The target is a type II toxin-antitoxin system RelE/ParE family toxin from Collinsella.

Target sequence: MTYRIRVVPALTERLGEITTYIRDDLGLPKSASMLYDDLEAKFAVIEEFPRAYMVDKDASRAIGEEIRGVSIRSFKLLYWIDDAEQTVLAFAILFRGEDPKALSKNTFLL

Starting nanobody, numbered sequentially: QVQLQESGGGLVQPGGSLRLSCAASGTSSNIVNYGWYRQAPGKERELVASILRRSVISYAESVEGRFTISRDNVKNTLYLQMNSLKPEDTAMYYCRDLVEGSWGQGTQVTVSS

Predicted complex (target, then binder):
Amino acid sequence: MTYRIRVVPALTERLGEITTYIRDDLGLPKSASMLYDDLEAKFAVIEEFPRAYMVDKDASRAIGEEIRGVSIRSFKLLYWIDDAEQTVLAFAILFRGEDPKALSKNTFLL
Amino acid sequence: QVQLQESGGGLVQPGGSLRLSCAASGTSSNIVNYGWYRQAPGKERELVASILRRSVISYAESVEGRFTISRDNVKNTLYLQMNSLKPEDTAMYYCRDLVEGSWGQGTQVTVSS
């Protein structure tokens, strides 16, 4: 059974910030485009197998819900599974080493 | 580099509908990772809706259920169907290429009696 992927606006804004940095500050427009390609590939797996990727213990503790994470290049995408609606909510992307507790405060309005 | 041209704005009564279009040119790429933003006078631009390659869609809470983002890759055009319009939807609406960061010129939507 396929789950529907939803993306919160804050994640879209964060992706825009990341791609602007990669494209403009680092001068790597191909790498910025490939980030979106890699994200879409992970969404394809999550749609079919929402529990394919590991539970993120730190994010789960910070938010108080079971949060899963998947690596995308040097970032981690965080998502939550709503089985009742058969929907996955992607809500944050963290740079490696970023504290999920700080980011959770900004995305509390899931 | 891509050039974006919005159209379809106008004056409409509360409860009315409009469909915005954003035509992309200057590239061979299909409309893939795009968004609609809006800016009311004295406010910052805010994301209204976005659509990614696999039709992964996001909506601002204030428009969910009323607005629908879509695309036509044959015409290389992004759409925003806006239903049940309210005065607070009054703004300049912009389309944006989320990967390249390019913006259109904007189209005005005004919801008033």

All structures and outcomes here are computed predictions, and none has been measured.

How does I57T affect complex formation with the target?

Result: No effect is predicted, so the starting design remains the incumbent. Neither isoleucine nor threonine at this CDR2 position gives a reliable pose, leaving no contacts to compare.

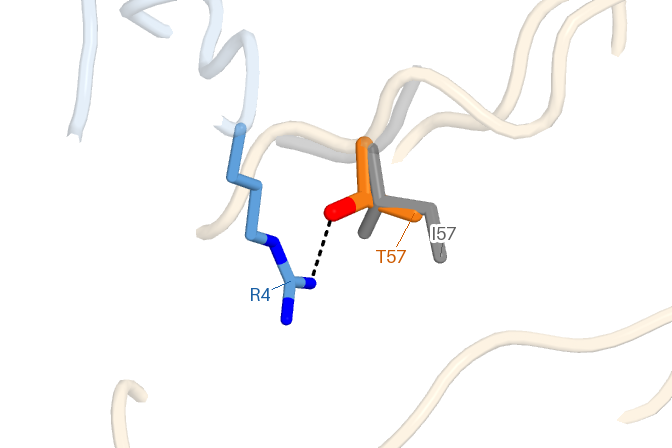
I57T near target Arg4, with the old side chain gray, the new one orange and target residues blue. In every panel, a dashed line is a polar contact in that particular model; some don't hold up in repeat predictions, and the text doesn't count them.

Is the S55N variant's binding stronger or weaker?

Result: Stronger, by prediction, and it becomes the incumbent. The nanobody now settles into a defined pose. Its new CDR2 residue, Asn55, makes no lasting contact with the target, so direct contacts do not explain the gain.

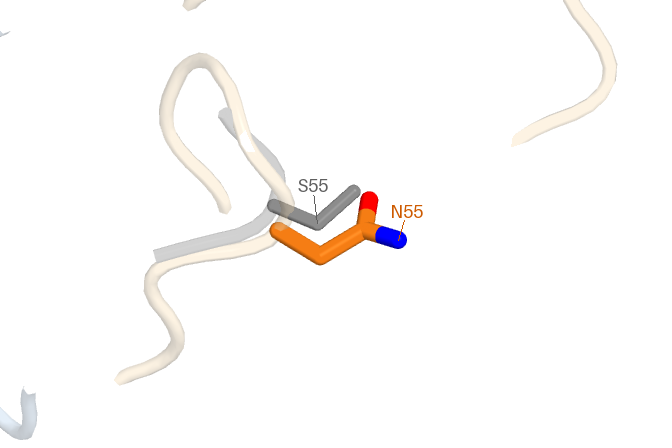
S55N, with no target residue close enough to draw.

Which binds more strongly, N33L+L52T+L98N or the incumbent?

Result: The incumbent, by a wide predicted margin. Its Asn33 (CDR1) and Leu52 (CDR2) rest against target Tyr36, while the backbone of Leu98 (CDR3) hydrogen-bonds to target Thr19. The variant has no reliable pose. Altering both neighbours of the aromatic ring may be costly, but no edit is isolated.

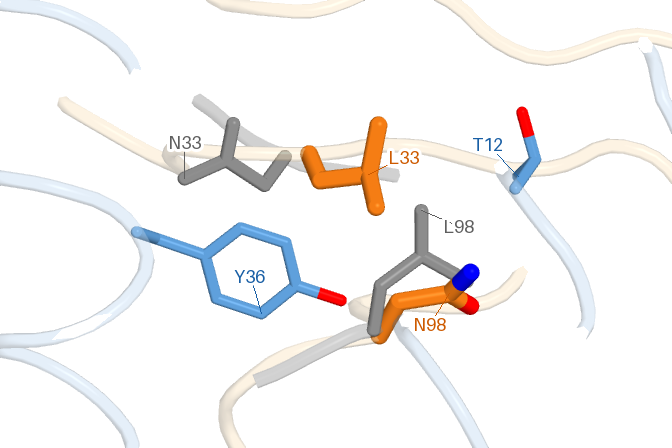
L98N and N33L with target Thr12 and Tyr36.

What is the net effect of V56S on binding?

Result: A predicted net loss. Val56 in CDR2 sits against a hydrophobic patch formed by target Ile5, Val7 and Phe43. With serine the pose becomes uncertain, probably because a small polar side chain covers that greasy surface poorly.

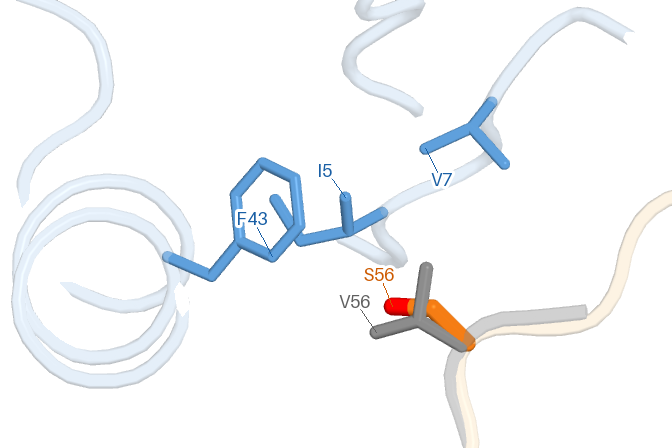
V56S, laid onto the earlier pose, with target Ile5, Val7 and Phe43.

Does R54F+S58P+L98F tend to improve or spoil binding?

Result: It is predicted to spoil it badly, leaving no dependable pose. The edits remove binder Arg54's salt bridges to target Glu40 and Glu47, and replace Ser58, which hydrogen-bonds to the backbone of target Val7. Proline may suit that spot beside a strand poorly, though Phe54 or the bulkier Phe98 could also contribute.

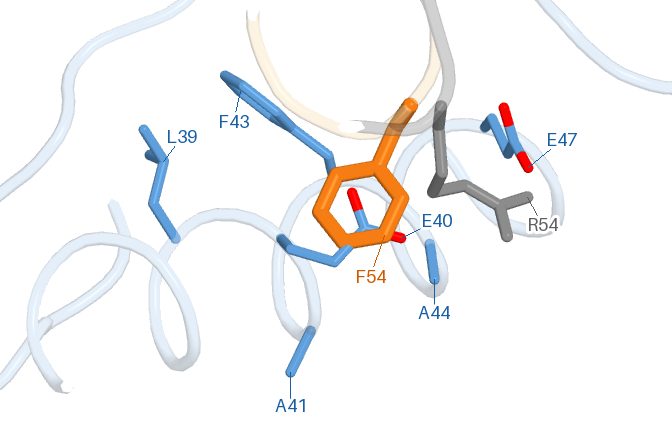
R54F, laid onto the earlier pose, with target Glu40, Ala44 and Glu47.

Is S58M+V99W+G101E a stronger binder, a weaker binder or no change?

Result: A much weaker binder in the model, with no settled pose. In the incumbent, Ser58 lies against target Val7, Val99 nestles against target Ser33 and Tyr36, and Gly101 grazes target Arg23. Every replacement is larger, so crowding is a plausible cause.

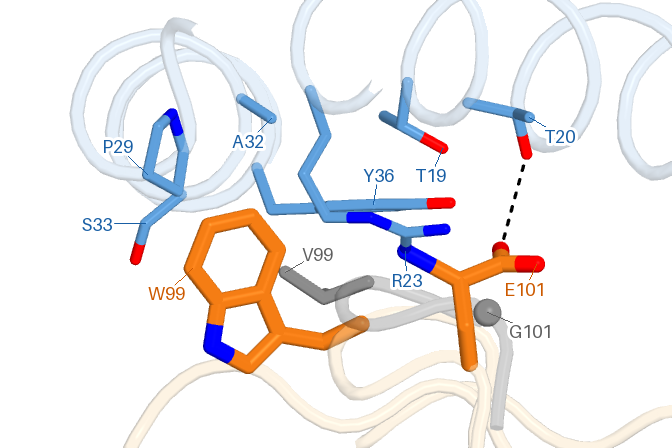
V99W and G101E with target Arg23, Ser33 and Tyr36.

How does R54K+S58R+E100M affect complex formation?

Result: It is predicted to be strongly disfavoured, and the pose is lost. Lysine keeps the charge that binder Arg54 offers the target's glutamates, and Glu100 bonds to target Arg23 through its backbone, which methionine also has. That casts suspicion on the long Arg58, without isolating it.

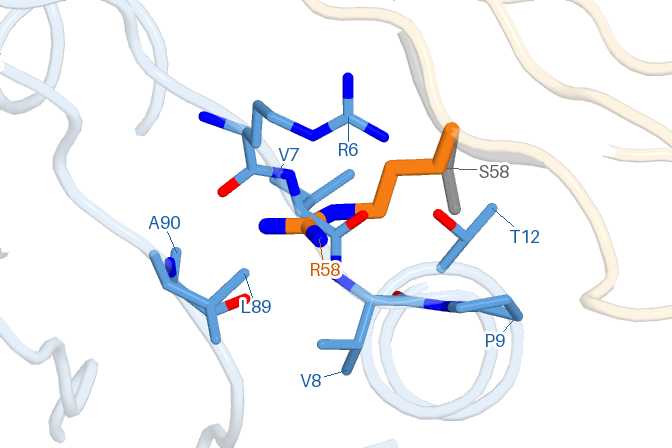
S58R, laid onto the earlier pose, with target Arg6, Val7, Pro9 and Thr12.

Is binding stronger or weaker with L52M+R96F+G101T?

Result: Neither; the predictions are about equal, and the incumbent stays. Binder Met52 keeps leucine's contact with target Tyr36, Phe96 removes a positive charge near target Arg23, and Thr101 reaches target Thr19. These seemingly helpful changes bring no overall benefit.

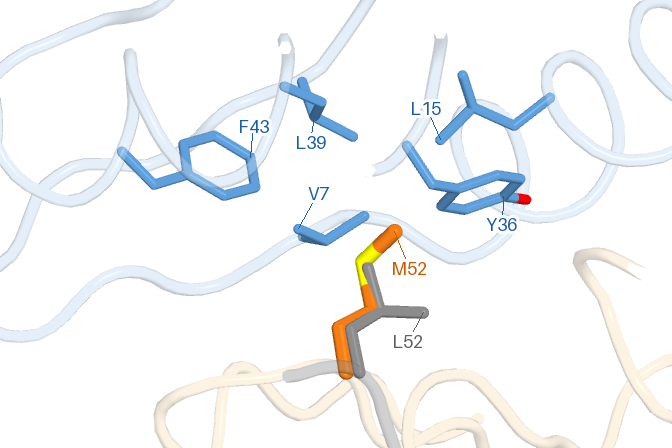
L52M with target Leu15, Tyr36, Leu39 and Phe43.

How does S50H+R54K+R96Y rank against the incumbent?

Result: The incumbent is predicted to bind far more strongly. The variant, which finds no clear pose, replaces Ser50 in CDR2, a hydrogen-bond partner of target Thr12. Histidine may be too large there, or Lys54 may pair less well with the target's glutamates; these cannot be separated from Tyr96.

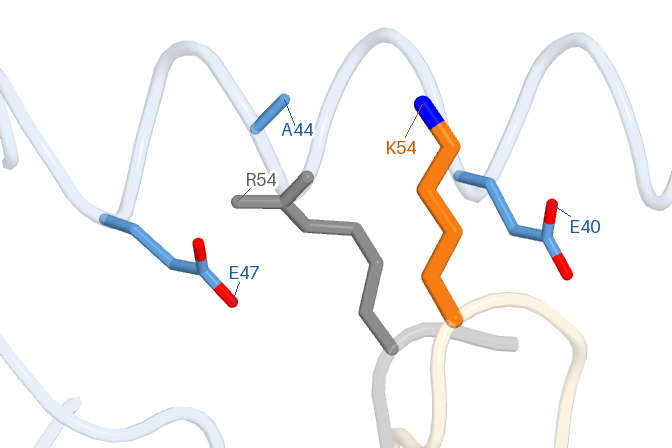
R54K with target Glu40, Ala44 and Glu47.

What is the net effect of N33Y+R54F+R96K?

Result: A predicted net gain, making this the incumbent. Binder Tyr33 keeps asparagine's contact with target Tyr36 and is long enough to lie against and hydrogen-bond to target Thr12. Phe54 gives up arginine's salt bridges but still touches target Glu40, so those bridges appear dispensable. Lys96 makes no persistent contact, easing a possible repulsion with target Arg23, and binder Leu52 now reaches target Phe43. No single edit can take the credit.

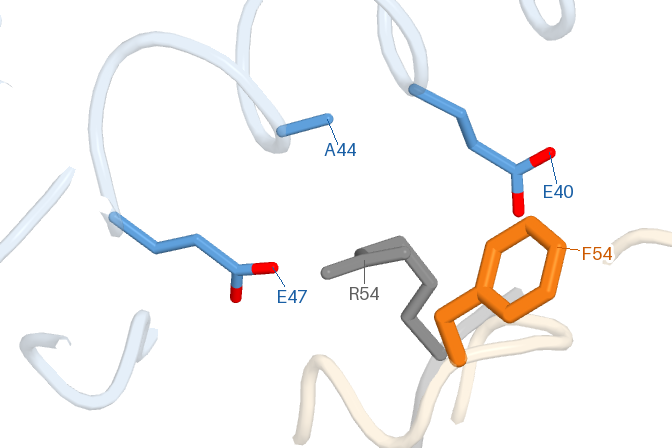
R54F with target Glu40, Ala44 and Glu47.

Does V56A+I57Y+L98W improve or spoil binding?

Result: It spoils predicted binding severely, and no stable pose emerges. Alanine trims binder Val56, which covers target Ile5 and Phe43, echoing the serine trial. Large rings also replace Ile57, whose backbone pairs with target Val7, and Leu98, which only brushes target Thr12 and Thr19.

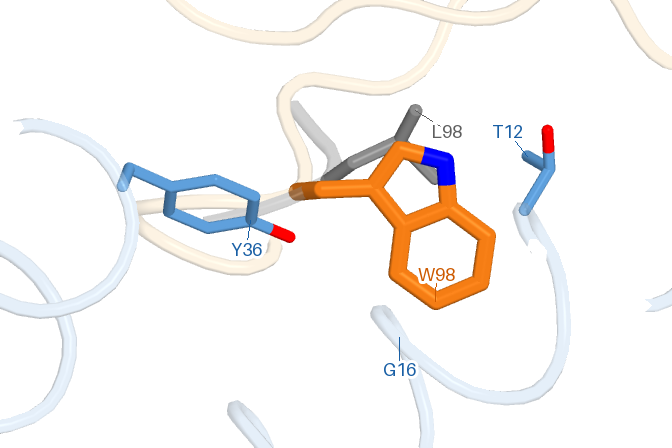
L98W with target Thr12, Gly16 and Tyr36.

Which bin fits Y33N+L52I+F54R: stronger, weaker or no change?

Result: Much weaker, as modelled, with the pose unresolved. Two edits restore original residues, removing the tyrosine that spans target Thr12 and Tyr36 and the phenylalanine against target Glu40. Isoleucine, branched closer to the backbone, may also fit differently where binder Leu52 meets target Tyr36, Glu40 and Phe43.

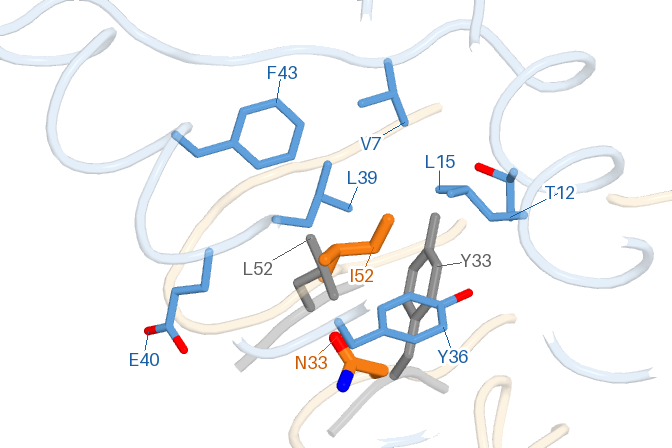
L52I and Y33N with target Thr12, Tyr36, Glu40 and Phe43.

How does I57T+S58G+E100R affect complex formation?

Result: It is predicted to be favoured, and the variant becomes the incumbent. Binder Thr57 makes backbone hydrogen bonds with target Ile5 as well as Val7, and Asn55 also pairs with Ile5, as when one strand joins another. Gly58 gives up serine's hydrogen bond but may let the chains align better. Arg100 keeps the backbone bond to target Arg23, while binder Arg53 trades a salt bridge with target Asp37 for one with Glu47. I57T alone was neutral in the starting design, so its partners or the newer background probably matter.

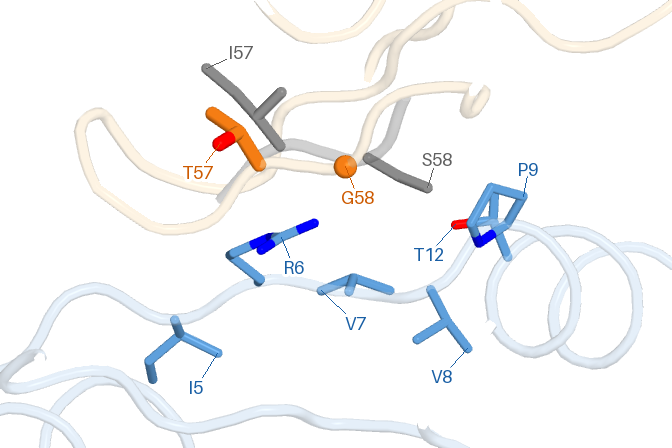
I57T and S58G with target Ile5, Arg6, Val7 and Pro9.

Is the Y33N variant's binding stronger or weaker?

Result: Far weaker in the prediction, with no trustworthy pose. This single edit removes the binder tyrosine that hydrogen-bonds to target Thr12 and leans on target Tyr36. Asparagine is probably too short to do both. An earlier incumbent held a pose with Asn33, so the dependence seems specific to this background.

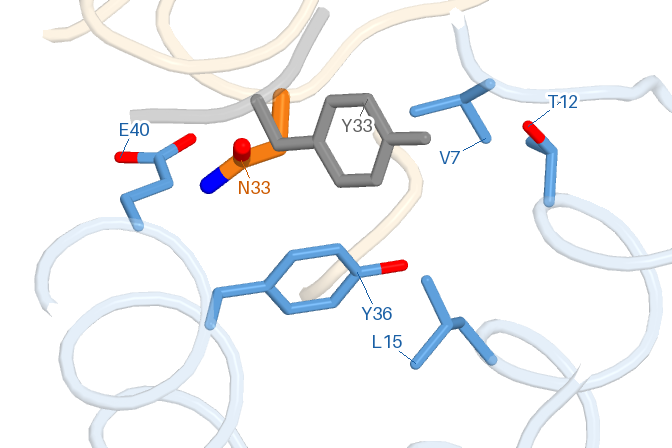
Y33N with target Thr12, Leu15 and Tyr36.

Which binds more strongly, N55M+V56W+T57H or the incumbent?

Result: The incumbent appears far stronger in the model. Binder Trp56 touches more of the target than valine does, adding Glu40 and Glu47. However, Met55 and His57 both lose the backbone bonds to target Ile5, and the bonds from Asn55 and Arg53 to target Glu47 disappear. The extra bulk may pry the strands apart.

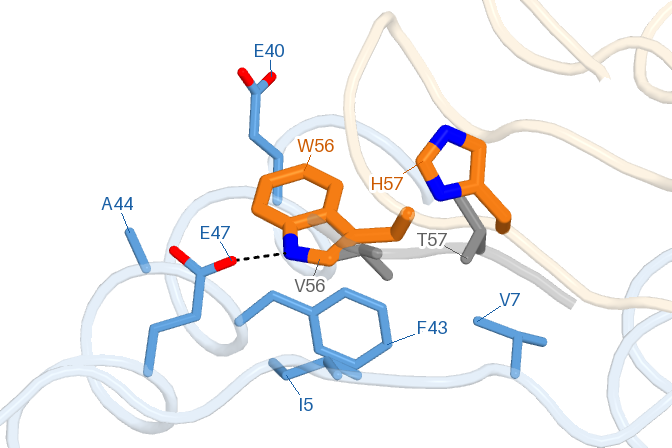
V56W and T57H with target Ile5, Val7, Phe43 and Glu47.

What is the net effect of G58Y?

Result: A large predicted loss, and the pose dissolves. Binder Gly58 only skims target Val7, but that need not mean spare room. Serine and glycine are tolerated here, whereas every variant with a larger residue fares badly, suggesting a tight space.

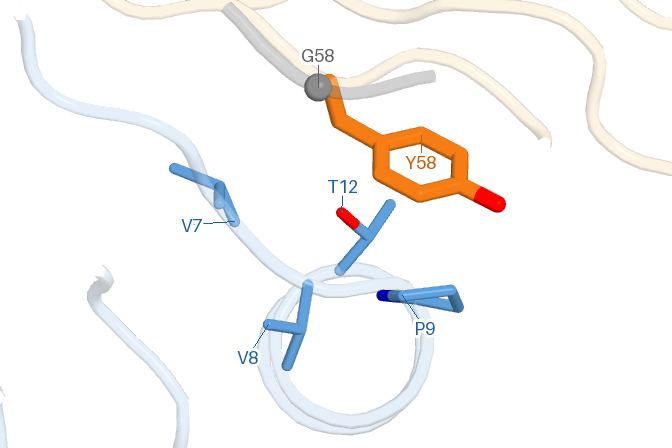
G58Y with target Val7, Val8, Pro9 and Thr12.

Does S29A+I31T+K96R improve or spoil binding?

Result: It improves predicted binding and becomes the incumbent. In CDR1, Ile31 has no consistent contact, whereas Thr31 lies against target Tyr36 and hydrogen-bonds to target Asp37 and Glu40, acidic residues that suit a hydroxyl. Ala29, like serine, stays out of contact, and the restored Arg96 just grazes target Thr20. Thr31 is the likeliest contributor, though it is not tested alone.

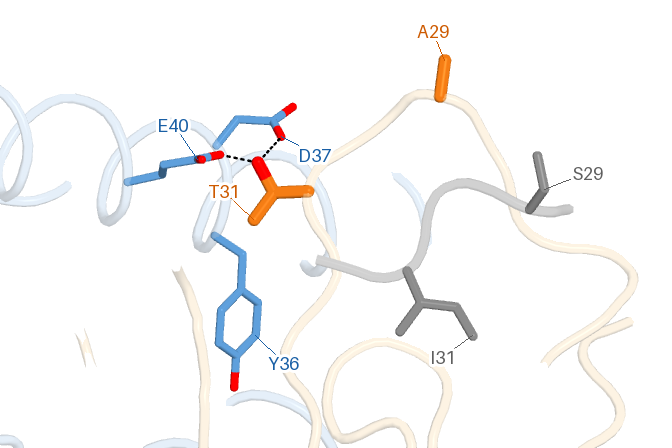
I31T and S29A, the old binder laid onto the new pose, with target Tyr36, Asp37 and Glu40.

Which design is best overall?

This last incumbent, predicted to bind far better than the start and with a well-defined interface. It carries S29A+I31T+N33Y+R54F+S55N+I57T+S58G+E100R.

Final sequence: QVQLQESGGGLVQPGGSLRLSCAASGTSANTVYYGWYRQAPGKERELVASILRFNVTGYAESVEGRFTISRDNVKNTLYLQMNSLKPEDTAMYYCRDLVRGSWGQGTQVTVSS

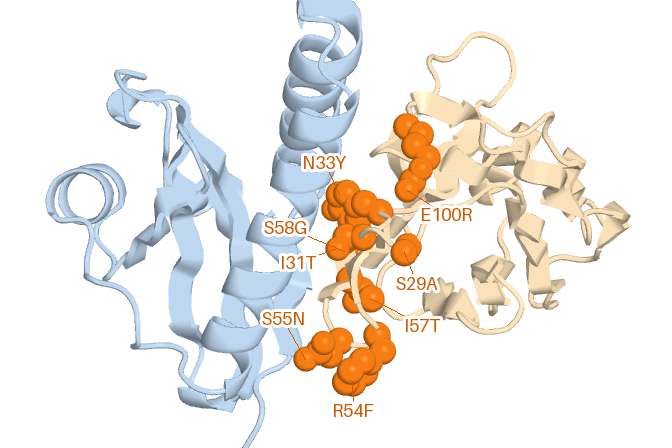
The final complex, target pale blue and binder pale orange, with side chains that differ from the start as orange spheres.

What does this target want from a binder?

The predictions favour a CDR2 whose backbone pairs with target Ile5 and Val7, here through Asn55 and Thr57, with a tiny residue at 58. Medium hydrophobic side chains, binder Val56 and Leu52, cover the patch around target Phe43.

On the neighbouring helices, they favour binder Tyr33 spanning target Thr12 and Tyr36, and polar partners for the target's acids: Asn30 and Thr31 for Asp37, Thr31 and Arg53 for Glu40, and Arg53 and Asn55 for Glu47. In CDR3, Leu98 meets target Thr12 and Val99 meets target Ser33, Tyr36 and Arg23. Framework Leu47 rests on target Pro9, and Glu64 forms a salt bridge with target Arg6.

The clearest things to avoid, by prediction, are serine at binder position 56, a large ring at 58 and asparagine in place of Tyr33. Bulky residues across 55 to 57 also look unfavourable, even when they add contacts.